Designing a minibinder against Csm2

The target is Csm2 from Dialister, a small subunit of a type III CRISPR defence complex. The site is largely helical, with aliphatic and aromatic side chains bordered by charged ones.

Target sequence: MYTQEELKEHIREKWTSELVTTTQIRKFLTAVNTVTEKVNAYKLEKTDDYDTLPVELQAQIKYLKVKLAYQIGRNRSKWGNPVEDFEKEARLMSLIDGIKSSTKEYEKFAHYIEALVAFHKFYGGKD

Starting binder, 65 residues with three helices: QPISRRGRRLFEEALRAKKELRESNGIPATPEELGRLASSLVRIARRNGVDPEETLEVAIAFIFQ

Co-folded model of the target and the binder:
């Protein structure tokens, strides 16, 4: 458990560390956008209030972890792995697991991804 | 340079989105977990010329509200 001052010092220690770029995770981000479009289409076509996603979309959501793992693997070097560090900091694998079959949970995940991308783009994140 | 109003809003939204996602999964977002994301976001802001101390204070205020 961190106090405020311990957390500040932890963040200060790392703020010169190498940072992931959107290029390094672009295929993952594209895959998320594709799934989001399919979930939105599903929501428009369904006639019930059930929160459960179709099995096909559940599988595509689980496959996002495979897409992310691939990006982690291809960005490993002797100096480190900024994609892996970002995944751990944002907890993407764990959050994807938490979606399970839920439409609402997927939407919250997609919103989180959009918020990360928006912040990165606002601060010139084309790098 | 100081963090802009829009930059602050986007920073807080990213932290809020993570917090809400963890809480809906039944796993409370700890200060350590939110701080890890904040570390990434502070580094993005710093690389783009924004004062990292000011960005850090935004994160701490959100996390320990």
């Amino acid at each position: 458990m961190y106090t405020q001052e311990e957390l500040k010092e932890h963040i200060r220690e790392k703020w010169t560390s190498e940072l992931v770029t959107t290029t390094q995770i672009r295929k993952f981000l594209t895959a998320v956008n594709t799934v989001t479009e399919k979930v939105n289409a599903y929501k428009l076509e369904k006639t019930d209030d059930y929160d459960t996603l179709p099995v096909e979309l559940q599988a595509q959501i689980k496959y996002l972890k495979v897409k992310l793992a691939y990006q982690i693997g291809r960005n490993r070097s002797k100096w480190g792995n900024p994609v892996e560090d970002f995944e751990k900091e944002a907890r993407l694998m764990s959050l994807i697991d938490g979606i399970k079959s839920s439409t609402k949970e997927y939407e919250k995940f997609a919103h989180y991804i959009e918020a990360l991308v928006a912040f990165h783009k606002f601060y010139g994140g084309k790098d | 340079q100081p963090i802009s109003r829009r930059g602050r809003r986007l920073f807080e939204e990213a932290l809020r989105a993570k917090k809400e996602l963890r809480e809906s999964n039944g796993i409370p977002a700890t200060p350590e977990e939110l701080g890890r994301l904040a570390s990434s976001l502070v580094r993005i802001a710093r690389r783009n010329g924004v004062d990292p101390e000011e960005t850090l204070e935004v994160a701490i205020a959100f996390i320990f509200q």

All structures and binding outcomes here are computational predictions, and none comes from an assay. Mutations are always in the binder. Each mutant is built on the current lead, initially the starting design, and its mutations carry forward only if it does better.

1. Q: What would you expect A14I/S39M to do to binding? A: It is predicted to weaken it greatly. Binder Ala14 in helix 1 rests on target Ala115, and Ser39 in helix 2 on target Ile11. The mutant has no reliable placement, perhaps because one or both spots lack room for a larger side chain.

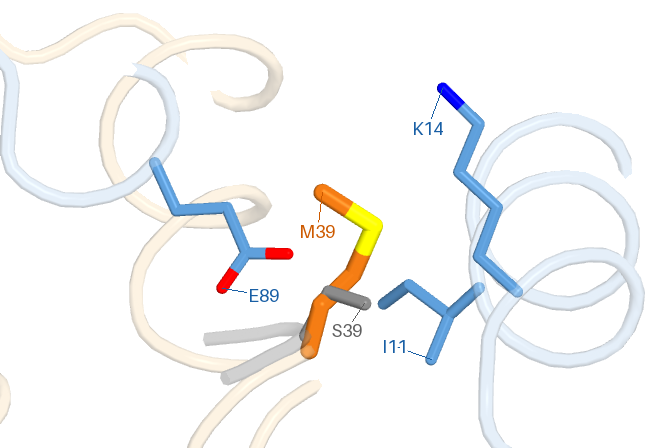
S39M beside target Ile11, Lys14 and Glu89, with the old side chain gray, the new one orange and target residues blue. Dashes in these pictures mark polar contacts in a single prediction; the description keeps to bonds found in a majority of the models.

2. Q: Does A17R/R36P/L41I bind less or more avidly than the current lead? A: Far less avidly, by prediction. Binder Ala17, Arg36 and Leu41 meet target Tyr112, Glu89 and Phe119, respectively, but the mutant's position is uncertain. Proline, which interrupts backbone hydrogen bonding, may disturb helix 2.

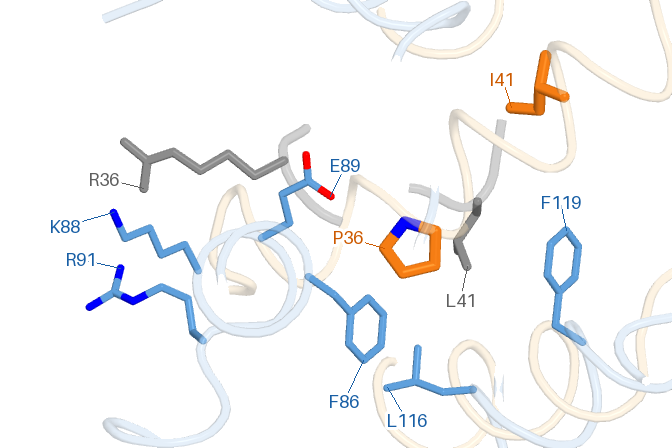
L41I and R36P with target Glu89, Arg91, Leu116 and Phe119.

3. Q: Is F11L/K18L/R47M a gain or a loss for binding? A: A predicted gain, and it becomes the current lead. In helix 1, Leu18 gives up lysine's hydrogen bond to the target's Glu89 backbone and its contact with Arg91, settling against target Leu95 and Tyr112. A nonpolar side chain plausibly suits that patch, though its contribution is not isolated. Binder Leu11 and Met47 retain contact with target Phe119 and Leu19, respectively.

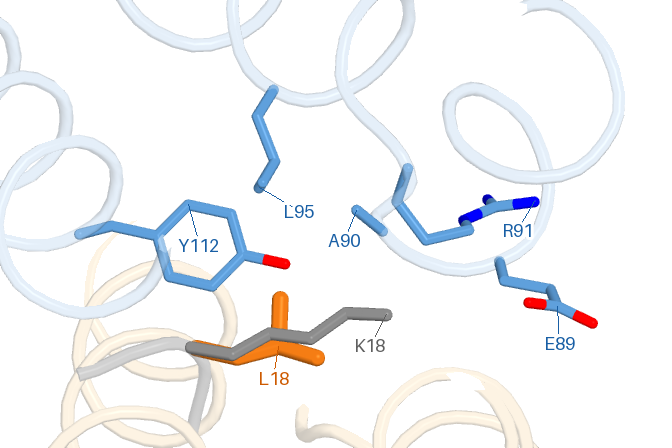
K18L with target Glu89, Arg91, Leu95 and Tyr112.

4. Q: Can G7L/L18V/A38N be regarded as beneficial for engaging the target? A: No, it is modelled as severely detrimental, with no dependable bound arrangement. Binder Gly7 only grazes target Phe119, Phe122 and Tyr123, as Ala38 does target Ile11. Larger residues may crowd these spots, while valine may fall short of target Leu95.

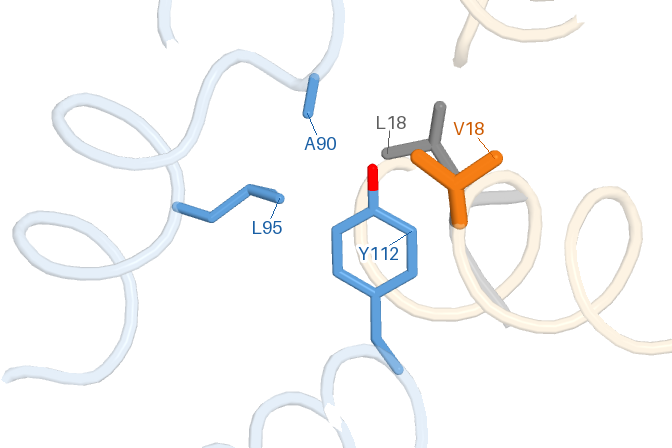
L18V with target Ala90, Leu95 and Tyr112.

5. Q: Is binding preserved in S4M/R6L/N48W? A: No, predicted binding is sharply reduced. Binder Ser4 and Arg6 lie by target Phe122, and Asn48, ending helix 2, hydrogen-bonds to the target's Tyr123 backbone. Bulky tryptophan may not reproduce that bond, but without a trustworthy complex the cause stays open.

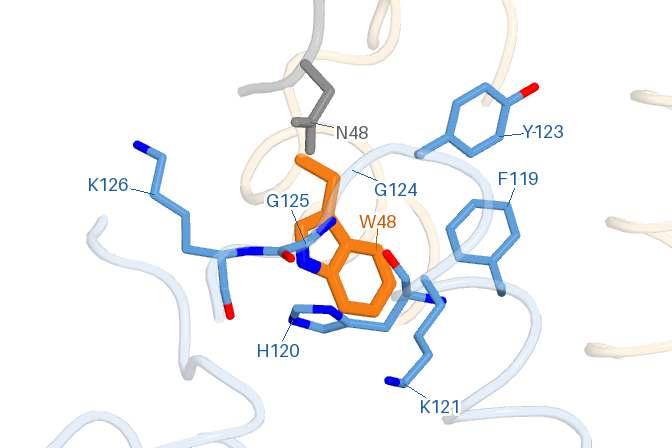
N48W with target Phe119, His120, Tyr123 and Gly124.

6. Q: Is E53K/F64Y worse at binding than the current lead? A: No, the predictions are comparable. In helix 3, Lys53 forfeits glutamate's salt bridge to target Arg12, while Tyr64 keeps the ring's packing and adds hydrogen bonds to the target backbone at Tyr2 and Thr3. The effects may cancel.

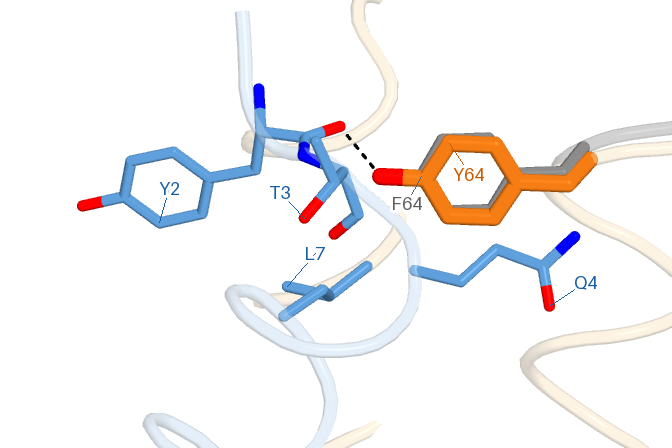
F64Y with target Tyr2, Thr3, Gln4 and Leu7.

7. Q: What would you expect L21V/E33K/E53Q to do to binding? A: Probably nothing, by computation. The shorter Val21 keeps target Leu95 and Lys108 but loses Phe109 and Tyr112. Binder Lys33 drops a salt bridge to target Arg91, and Gln53 swaps the bridge to target Arg12 for a hydrogen bond. The contacts do not explain why this costs so little.

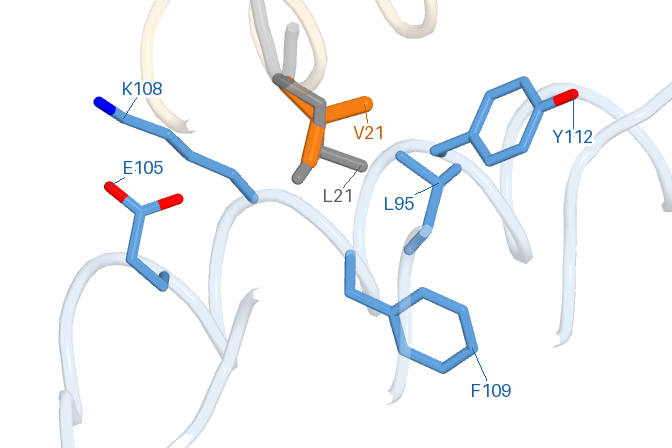
L21V with target Leu95, Lys108, Phe109 and Tyr112.

8. Q: Does L10I/L41Y bind less or more avidly than the current lead? A: Much less avidly, in the model. Binder Leu10 lies against target Ala118, Phe119 and Phe122, whereas Ile10 makes no lasting contact. Binder position 41 leaves target Phe119 to hydrogen-bond with the Tyr123 backbone, and binder Leu11 also loses Phe119. This hydrophobic cluster seems sensitive to shape.

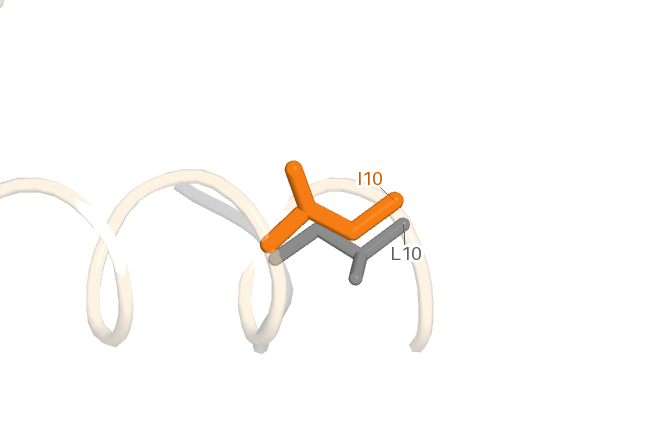
L10I on the binder.

9. Q: Is L10A/S39K/I44V a gain or a loss for binding? A: A computed loss. Binder Ala10 reaches target Phe119 but no longer Ala118 or Phe122. In helix 2, Lys39 adds target Lys14 to its Ile11 contact, and Val44 keeps target Leu19, Phe119 and His120. Thinner packing at position 10 is one plausible cause.

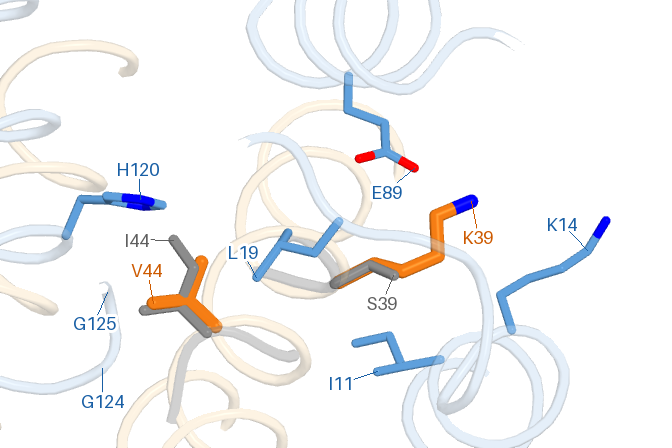
I44V and S39K with target Ile11, Lys14, Leu19 and His120.

10. Q: Can R22L/E33Q be regarded as beneficial for engaging the target? A: Yes, it is predicted to help, and it becomes the current lead. Binder Arg22 holds a positive charge near target Arg91, whereas Leu22 simply leans against that residue. Relief from repulsion may outweigh the salt bridge to target Arg91 that Gln33 gives up.

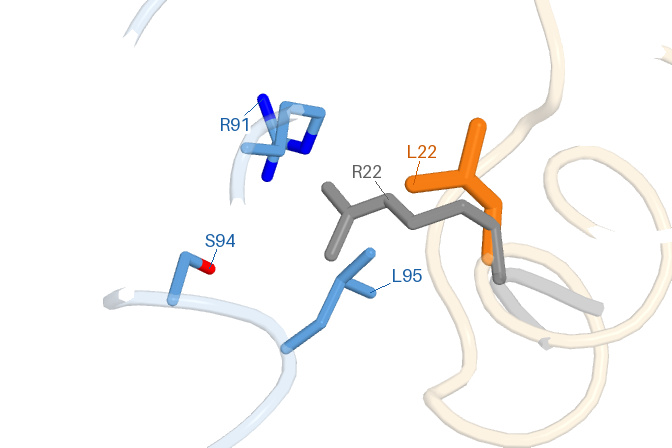
R22L with target Arg91, Ser94 and Leu95.

11. Q: Is binding preserved in L10W/F64H? A: Yes, predicted binding is essentially preserved. Binder Trp10 keeps target Ala118 and Phe119 and trades Phe122 for Ala115, so a large ring can apparently cover this patch. Binder His64 retains target Gln4 but releases Thr3 and Leu7.

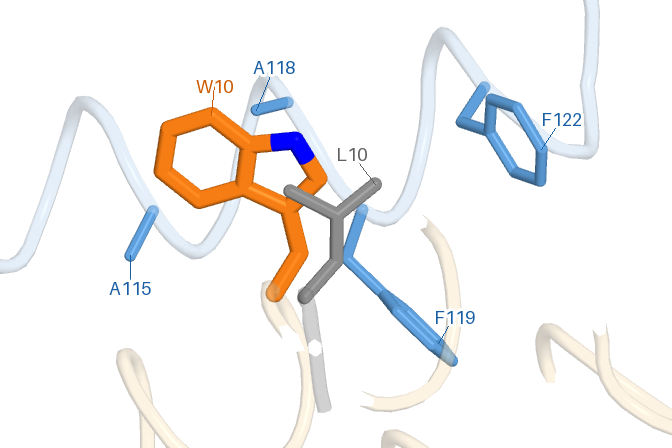
L10W with target Ala115, Ala118, Phe119 and Phe122.

12. Q: Is S24E/G35A/M47R worse at binding than the current lead? A: No, they are computed to be comparable. Binder Glu24 replaces a hydrogen bond to target Glu105 with likely repulsion, but forms a salt bridge to target Lys108. Binder Ala35 touches target Leu7, and Arg47 hydrogen-bonds to the target's Val20 backbone. Packing lost along helix 3 may offset these gains.

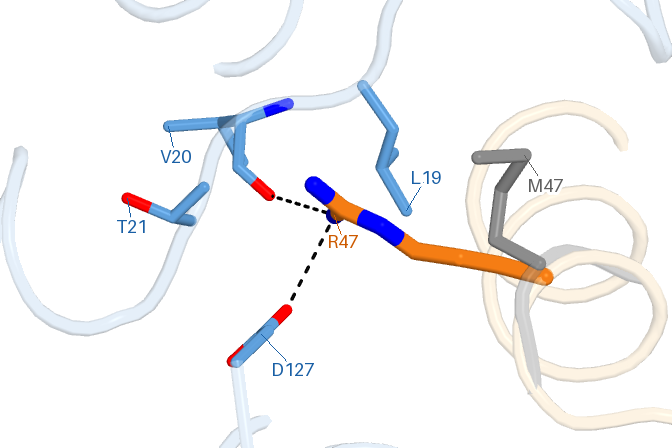
M47R with target Leu19, Val20, Thr21 and Asp127.

13. Q: What would you expect M47R/E54S to do to binding? A: It is predicted to strengthen it, and this mutant becomes the current lead. Binder Arg47 keeps methionine's contact with target Leu19 and adds hydrogen bonds to the backbone of Leu19 and Val20. Binder position 54 has no persistent target contact before or after. Arginine is the likelier contributor, but it brings no net gain in mutant 12, so its companions may matter.

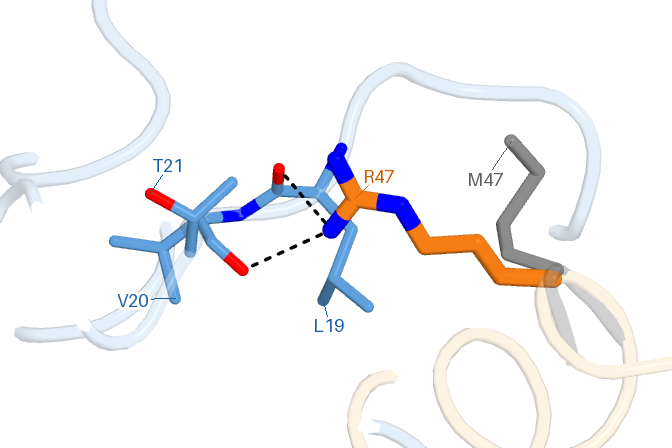
M47R with target Leu19, Val20 and Thr21.

14. Q: Does G7Y/F64Q bind less or more avidly than the current lead? A: Far less avidly, according to the prediction. Binder Tyr7 presses on target Phe122 and Tyr123, which glycine only skims, while Gln64 loses target Thr3 and Leu7. Mutant 11 tolerates those same losses, so suspicion falls on bulk at position 7, although the contacts alone do not explain the drop.

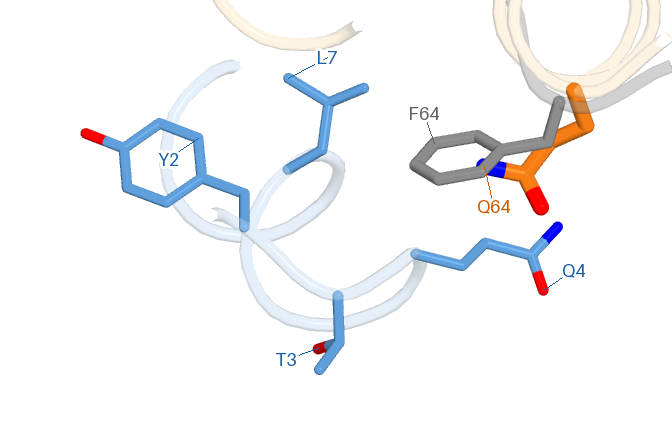
F64Q with target Tyr2, Thr3, Gln4 and Leu7.

15. Q: Is S24R/E57D a gain or a loss for binding? A: Seemingly neither, a computed wash. Binder Arg24 turns serine's hydrogen bond with target Glu105 into a salt bridge but approaches target Lys104, so attraction and repulsion may balance. Binder Asp57 preserves the bridge to target Lys8.

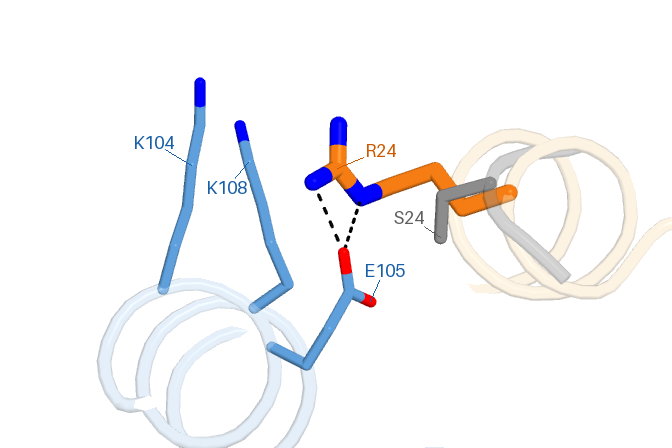
S24R with target Lys104, Glu105 and Lys108.

16. Q: Can A17R/Q33E be regarded as beneficial for engaging the target? A: No, it is modelled as inconsequential. Binder Arg17 keeps target Tyr112 and reaches His111, which loses its hydrogen bond with binder Glu13. Binder Glu33 restores the salt bridge to target Arg91. Arginine's acceptance here suggests that the trouble in mutant 2 lies with R36P or L41I.

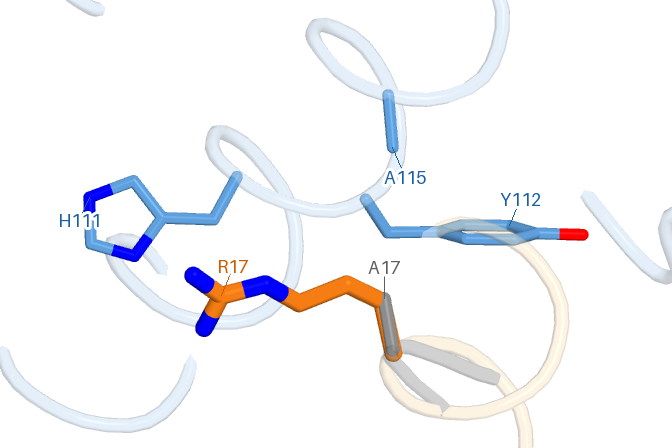
A17R with target His111, Tyr112 and Ala115.

17. Q: Is binding preserved in S40K/F64H? A: No, expected binding is greatly reduced, and no convincing complex emerges. Binder Ser40 in helix 2 lightly brushes target Leu19, Phe86 and Glu89. Since mutant 11 tolerates F64H, the likelier problem is a long, charged lysine in a confined space.

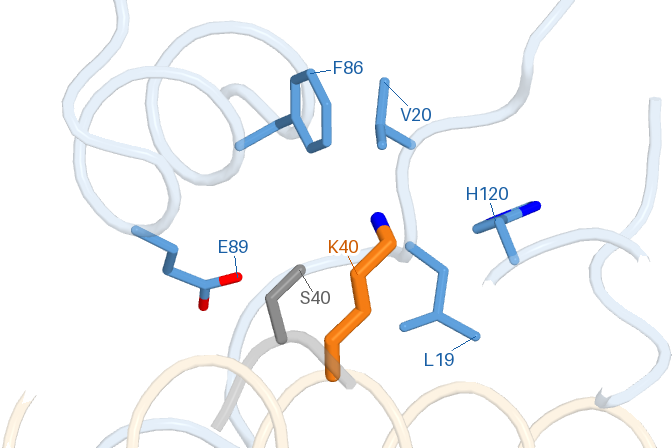
S40K with target Leu19, Phe86, Glu89 and His120.

The best design overall is mutant 13, carrying F11L/K18L/R22L/E33Q/E54S, with position 47 back at its original arginine. It is predicted to bind far better than the starting design, and its interface is modelled with confidence.

Final sequence: QPISRRGRRLLEEALRALKELLESNGIPATPEQLGRLASSLVRIARRNGVDPESTLEVAIAFIFQ

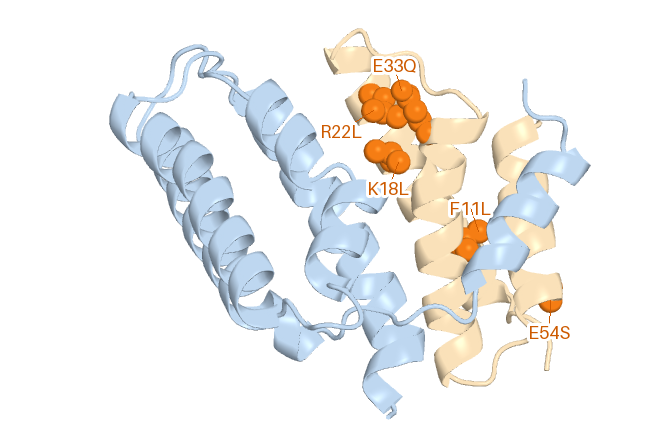
The final complex, with the target pale blue, the binder pale orange and side chains that differ from the start as orange spheres.

For this target, the predictions favor a closely fitted hydrophobic centre. Binder Leu10, Leu11, Leu41 and Ile44 surround target Phe119, while binder Leu18, Leu21 and Leu37 gather on target Tyr112. Near target Arg91, leucine appears preferable to a positive charge at binder positions 18 and 22. Binder Val42, Leu56, Ile60 and Phe64 extend the nonpolar packing along the target's first helix.

Among polar contacts, they favor binder Arg47 and Asn48 bonding to target backbone, while positions 24, 33 and 53 accept varied charges. They disfavor designs with bulk at binder positions 7, 14 or 40, proline in helix 2, isoleucine or alanine at 10, or isoleucine or tyrosine at 41. Because the mutations come in groups, each of these preferences remains an inference.